Reshaping a helical minibinder against an ATP cone domain

The starting design was a 75-residue minibinder that laid its first and third helices against a largely helical face of an ATP cone domain protein.

Target sequence: MQVIKRDGEIAEFNPDKIYQAILKAAQTVYVLTDDLRQNLAQVTKKVVLDLEEAKVERATISMIQSLVEHRLLGAGYITIAEHYISYRLQRDLERSGYGDHIAVHLHFEQIR

Starting binder sequence: SEEERKEERKLAIEVLKLKDEAQEIVEEGSPDSAEKLRKIVKELEKLKEEAKNFPQLVRLINTIIRFLERVIASQ

Computed backbone of the complex, before any changes:
């Protein structure tokens, strides 16, 4: 399966980029204990399974991010989902620059 | 309770549907985007009242509303 980047460029799918993006959002809220890391790895696995069940050759970044949000909420991680959503929305607002949010934005770009 | 967790999850799904709809409107950027986004803000305010007993969900809704109001104001 491949990923369609925001600029239309095609990239290989890498589930670790999903996991790292989730961890980035989580650490703004919580200390990343071993248990939390394991639970968020399970969220990531469920997102990967969702993508496989969709049977698409190429997934858009928007599709992947929506699946992450749904799985975070479904697992009860509402605050982590809020921070994950907030970084996505902030990127859409700040189209002109890569300021302090560039590191978080680059994590989502790596999912592409 | 289990019934409360089910209700919170149901409301959270509705919030995500509105957030996804709003993001598509923002990405389209048409001249009527501000009016469409105001309608979504109204729907989110209704969901916030339904979610008033779920503080984490209220915070999520407020975060989305603040973002959308910034976009509307930039129009």
């Amino acid at each position: 399966m491949q990923v369609i980047k925001r600029d239309g460029e095609i990239a290989e799918f890498n589930p670790d980029k999903i996991y790292q993006a989730i961890l980035k959002a989580a650490q703004t809220v919580y200390v990343l204990t071993d248990d939390l890391r394991q639970n968020l790895a399970q969220v990531t696995k469920k997102v990967v399974l969702d993508l496989e069940e969709a049977k698409v050759e190429r997934a858009t970044i928007s599709m992947i991010q929506s699946l992450v949000e749904h799985r975070l909420l479904g697992a009860g991680y509402i605050t982590i989902a809020e921070h994950y959503i907030s970084y996505r929305l902030q990127r859409d607002l700040e189209r002109s620059g890569y300021g302090d949010h560039i590191a978080v934005h680059l994590h989502f770009e790596q999912i592409r | 309770s289990e019934e409360e967790r089910k209700e919170e999850r149901k409301l959270a799904i509705e919030v995500l549907k509105l957030k996804d709809e709003a993001q598509e409107i923002v990405e389209e950027g048409s001249p009527d985007s501000a009016e469409k986004l105001r309608k979504i803000v109204k729907e989110l305010e209704k969901l916030k009242e339904e979610a008033k007993n779920f503080p984490q969900l209220v915070r999520l809704i407020n975060t989305i509303i603040r973002f959308l109001e910034r976009v509307i104001a930039s129009q």

The binder's first helix set A12 and L16 against the target's L73, and K19 formed a salt bridge with the target's E69. Its third helix gathered R59, L60 and T63 around the target's E82, while F67 rested on the target's L89 and L93. Every structure and binding outcome described here was computed, not measured. Each design was compared with the parent, the best design up to that point, and all mutations were in the binder.

The first design, A12I, enlarged the alanine touching the target's L73. It was predicted to weaken binding. Isoleucine still reached L73, but contacts elsewhere with the target's S66, I78 and E82 were lost, suggesting that a branched side chain fitted poorly here.

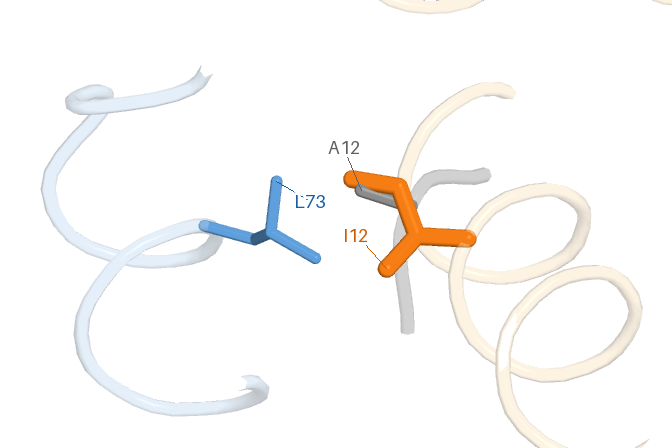
A12I beside the target's L73, with the old side chain gray, the new one orange and target residues blue. Dashes in these pictures mark polar contacts in a single prediction; some don't hold up in repeat predictions, and the text doesn't count them.

F67M replaced the ring lying on the target's L89 and L93 with a flexible chain. Predicted binding was reduced. Methionine kept both contacts and added the target's S86 and Q90, so the contacts alone did not explain the loss.

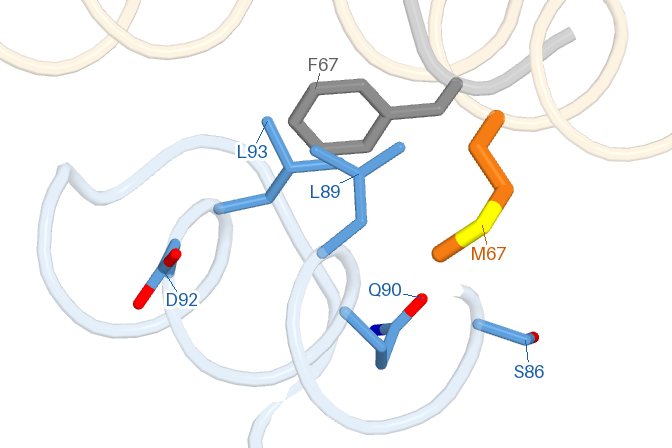
F67M with the target's S86, L89, Q90 and L93.

Q23Y/F67I changed that same phenylalanine along with a glutamine hydrogen-bonded to the target's R88 and D92. The pair was predicted to bind worse. Tyrosine hydrogen-bonded to the target's R6 and D92 and lay against L89 and L93, while isoleucine met S86, L89 and Q90. Neither mutation could be blamed individually.

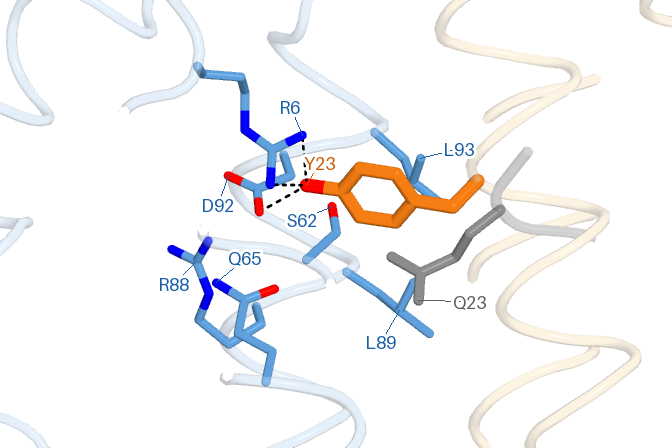
Q23Y among the target's R6, R88, L89, D92 and L93.

In E8R/E27K/Q56K/L57A, the old E8 and Q56 touched the target's I78, L57 grazed it, and E27 sat near the like-charged target D92. Predicted binding was essentially unchanged. Position 8 lost its contact and position 56 its hydrogen bond to the target's T79. Either these interactions mattered little, or removing the repulsion at 27 offset their loss.

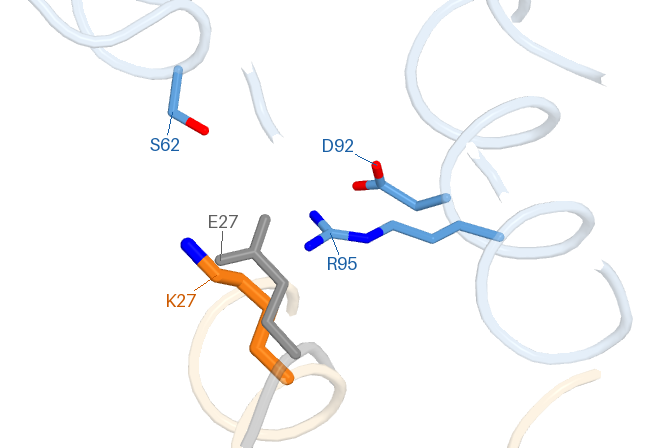
E27K near the target's S62, D92 and R95.

E8V changed only the glutamate resting on the target's I78. It was computed to be about neutral. Valine scarcely reached I78, again suggesting that this contact contributed little.

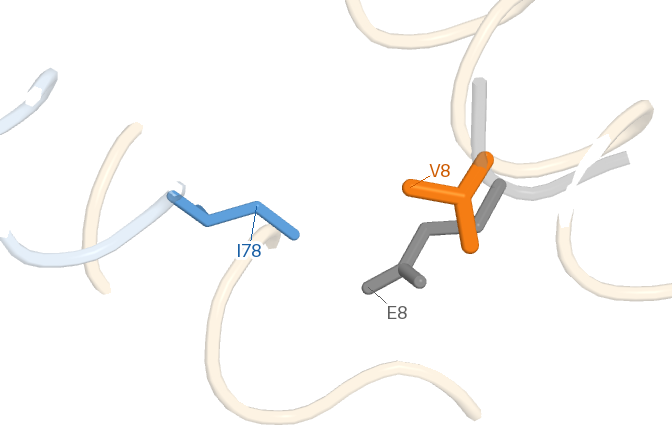
E8V beside the target's I78.

L60E/F67M paired the earlier methionine substitution with a change to the leucine against the target's E82. Predicted binding was sharply reduced, and the binder could not be placed reliably. Since F67M alone had cost less, the likely aggravating factor was a new negative charge beside E82.

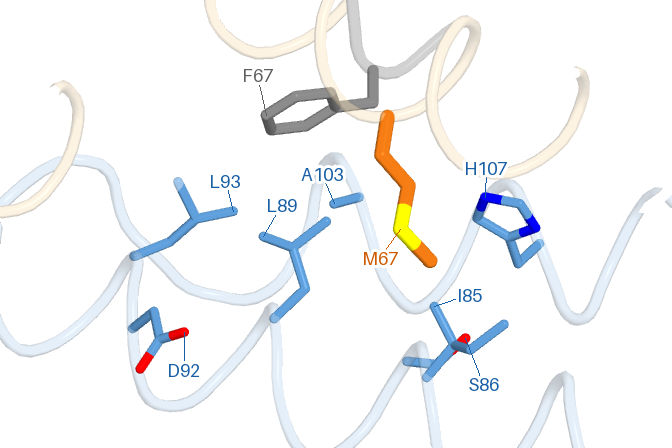
F67M with the target's I85, S86, L89 and L93.

L16F/Q23S/L57I/I64V altered the leucine spanning the target's E69, H70 and L73, the hydrogen-bonding Q23, and two residues with little or no target contact. It was expected to reduce affinity. Phenylalanine added the target's S66, but serine made no lasting contact and the binder's R59 lost its salt bridge to the target's E82. Those polar losses may have outweighed the extra packing.

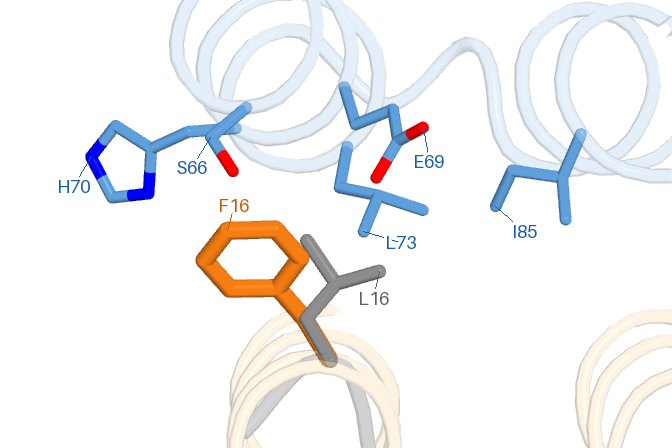
L16F against the target's S66, E69, H70 and L73.

D20N/V26A changed an aspartate that hydrogen-bonded to the target's S66 but lay near its acidic E69, plus a valine with no stable target contact. This design was predicted to strengthen binding and became the parent. Asparagine only brushed S66 and E69, and the binder's L60 gained contact with the target's I78. Relief of charge repulsion was a plausible cause, although D20N was never tested alone.

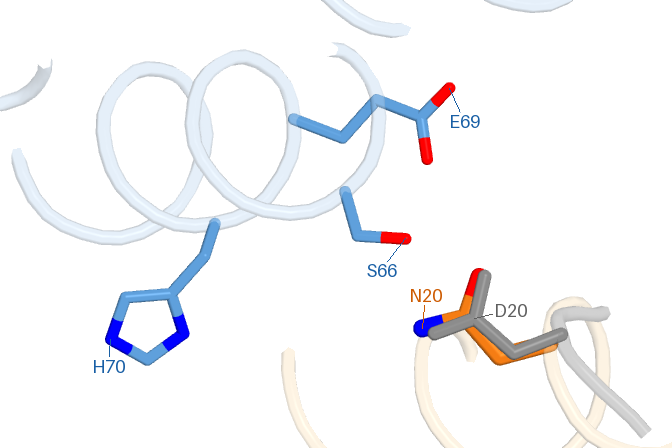
D20N near the target's S66, E69 and H70.

I13F put a ring where isoleucine had only skimmed the target's H70 and L73. Predicted binding was improved, and the mutation was carried forward. Phenylalanine settled against the target's H70, L73 and G74, and the binder's R9 also reached G74. Glycine has no side chain, so it probably left a shallow hollow that the flat ring could cover.

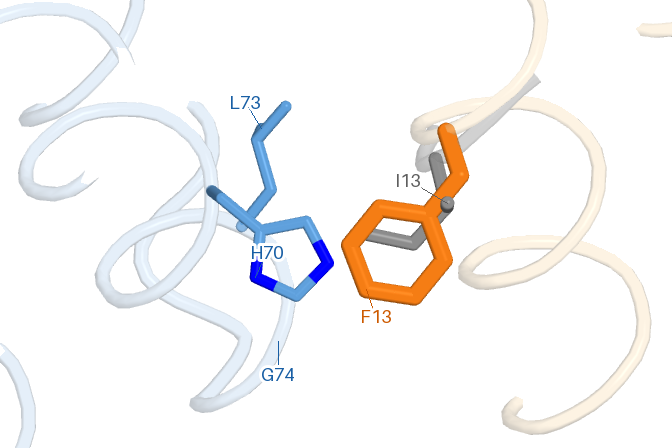
I13F against the target's H70, L73 and G74.

A12V introduced valine in place of the alanine on the target's L73. It was computed to be strongly unfavorable, even though valine touched both L73 and the target's I78. Valine and isoleucine both branch close to the backbone, and that bulk may have kept the helices from seating closely.

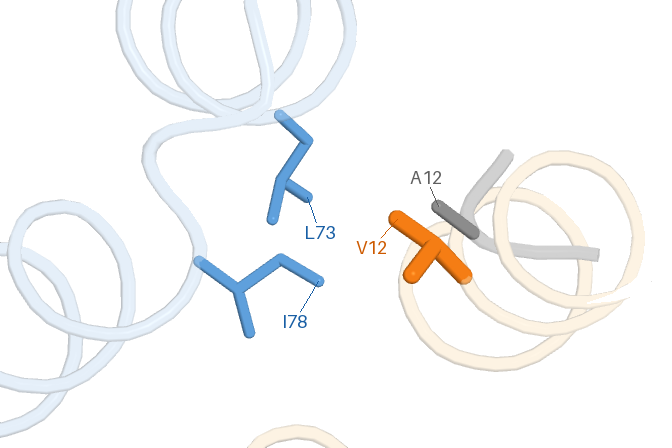
A12V with the target's L73 and I78.

Q23K/F67I/R70N/V71A reworked the residues facing the target's R88 to L93 stretch, including R70, which hydrogen-bonded to the target's Q90 and leaned on L93. The combination was expected to enhance affinity and became the new parent. Lysine hydrogen-bonded to the target's S62 and lay against D92, isoleucine met S86, L89 and Q90, and asparagine had no persistent contact. The binder's A26, L37 and A71 now all touched the target's Y98. Smaller side chains may have made room for that loop tyrosine, but no single mutation could be credited, and F67I had earlier been part of a predicted loss.

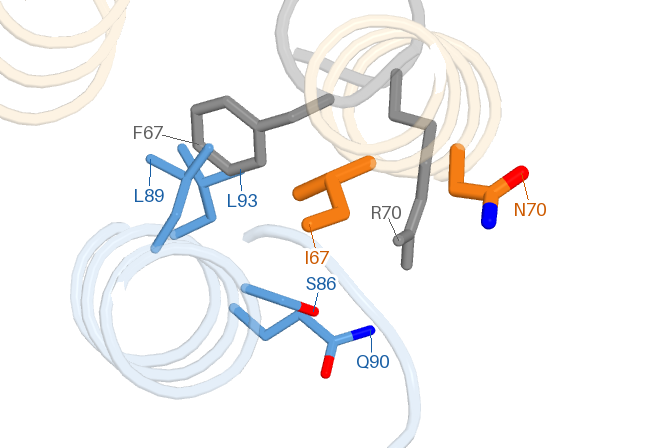
F67I and R70N with the target's S86, L89, Q90 and L93.

K19W replaced the lysine that paired with the target's E69 and lay along I85 and L89. The design was predicted to bind much worse. Tryptophan kept I85 and hydrogen-bonded to E69, but the binder shifted, and its K23 left the target's S62 and D92 for S66 and E69. A bulky neutral ring apparently could not substitute for a slim chain with a charged tip.

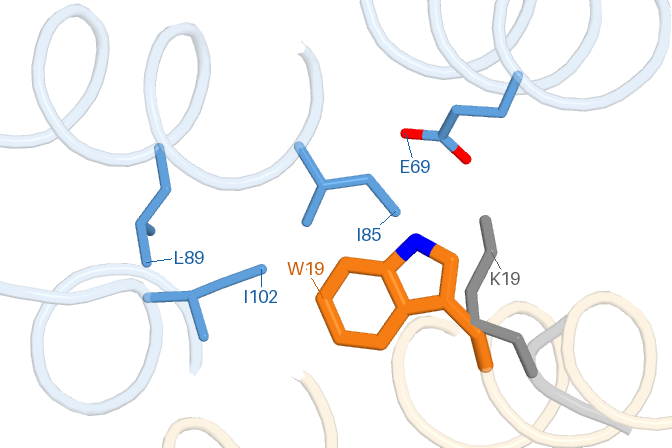
K19W with the target's E69, I85 and L89.

E27T changed a glutamate that now just grazed the target's S96. Predicted binding stayed about the same, and the parent was kept. Threonine was equally peripheral. A new salt bridge from the binder's K23 to the target's D92 may have been balanced by the binder's I64 losing the target's I85.

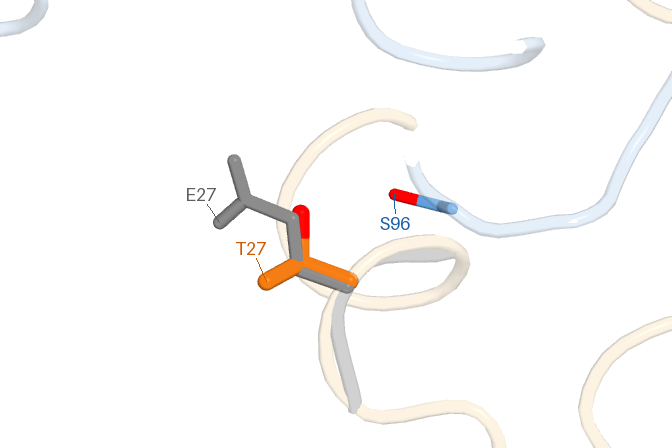
E27T near the target's S96.

E8N/K19G/R59F/L60V changed the residues forming salt bridges to the target's E69 and E82, together with E8 and L60 on the target's I78. It was predicted to weaken binding greatly, and no dependable binding arrangement emerged. Losing both charge pairs was a likely cause, though glycine could also have destabilized the first helix.

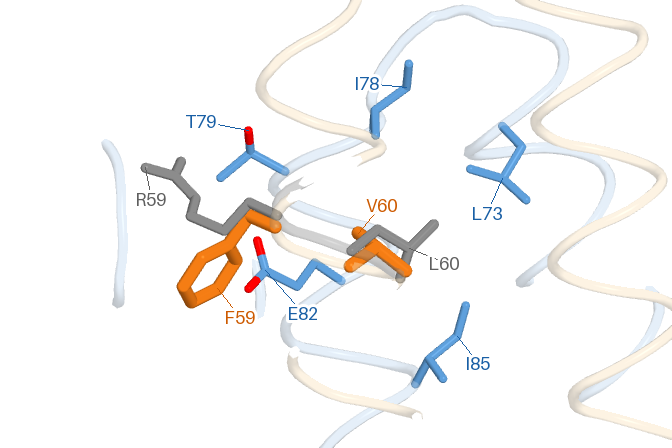
L60V and R59F laid onto the parent's pose, near the target's I78, T79, E82 and I85.

L37F enlarged the second-helix leucine touching the target's Y98. Predicted affinity hardly moved, so the mutation was not adopted. Phenylalanine kept that contact and the binder's S33 gained a hydrogen bond to Y98, suggesting that either hydrophobic side chain could serve.

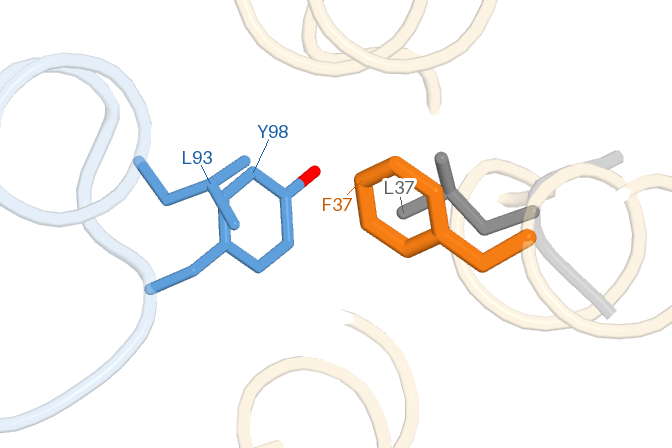
L37F with the target's L93 and Y98.

L16I/K19R made conservative swaps at the two residues contacting the target's E69. The pair was computed to be unfavorable. Isoleucine kept the target's L73 and gained I85 but lost E69 and H70. Arginine preserved the salt bridge, yet lost I85 and came near the target's positive R88. Altered packing, repulsion or both could have been responsible.

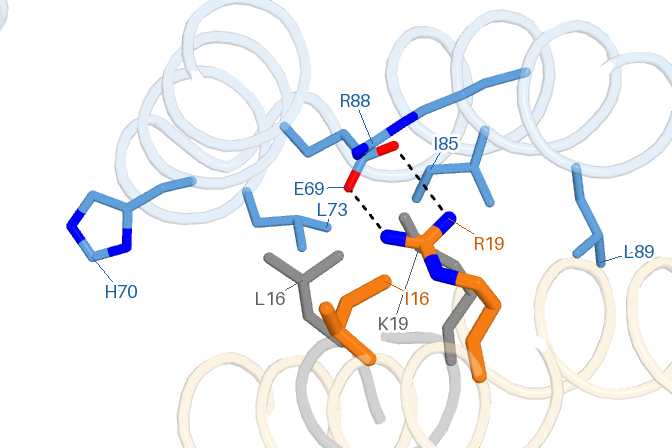
K19R and L16I among the target's E69, H70, L73, I85, R88 and L89.

L16P/A26L/Q56L/A71K changed the leucine on the target's L73, both alanines against its Y98, and the glutamine bonded to its T79. Predicted binding was greatly reduced, leaving the binder's position uncertain. Proline probably disrupted the first helix, and the longer side chains may have crowded Y98.

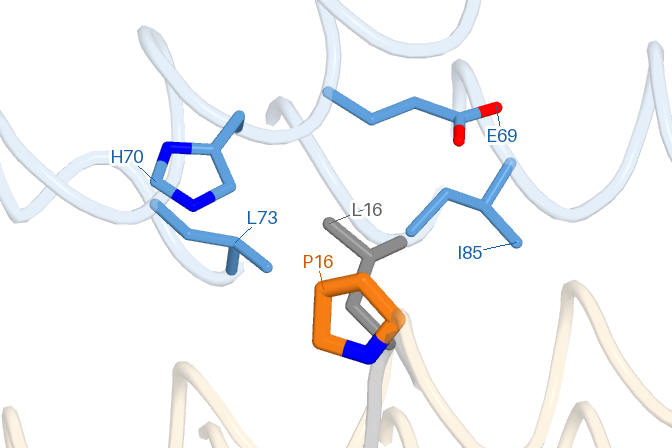
L16P laid onto the parent's pose, near the target's E69, H70, L73 and I85.

The best design overall therefore carried I13F/D20N/Q23K/V26A/F67I/R70N/V71A. It was predicted to bind far better than the start, with a confidently modelled interface.

Final binder sequence: SEEERKEERKLAFEVLKLKNEAKEIAEEGSPDSAEKLRKIVKELEKLKEEAKNFPQLVRLINTIIRILENAIASQ

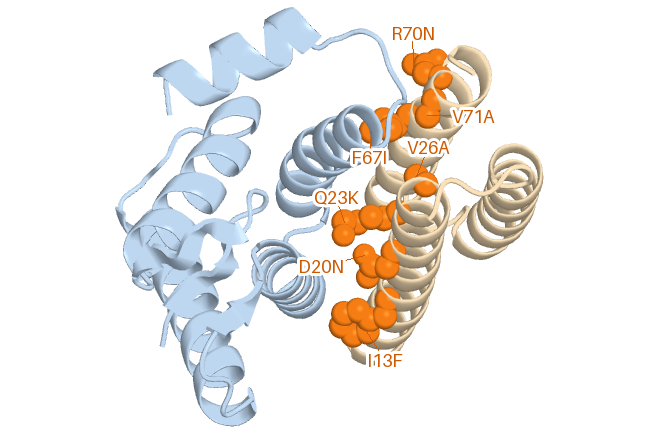
The final complex, with the target pale blue, the binder pale orange and side chains that differ from the start as orange spheres.

For this target, the predictions favor close hydrophobic packing around its H70, L73 and G74, supplied by a small alanine at binder position 12, an aromatic ring at 13 and leucine at 16. They favor positive partners for its acidic residues, with the binder's K19 at E69 and R59 at E82, supported by L60 and T63. At the other end, they favor the binder's K23, I67, N70 and A71 as a group, with A26, A71 and a hydrophobic residue at 37 meeting the target's Y98. Binder positions 8 and 27 appear tolerant. The models argue against branching at 12, tryptophan at 19 and methionine at 67, and, less directly, against proline at 16 and negative charges facing the target's E69 or E82.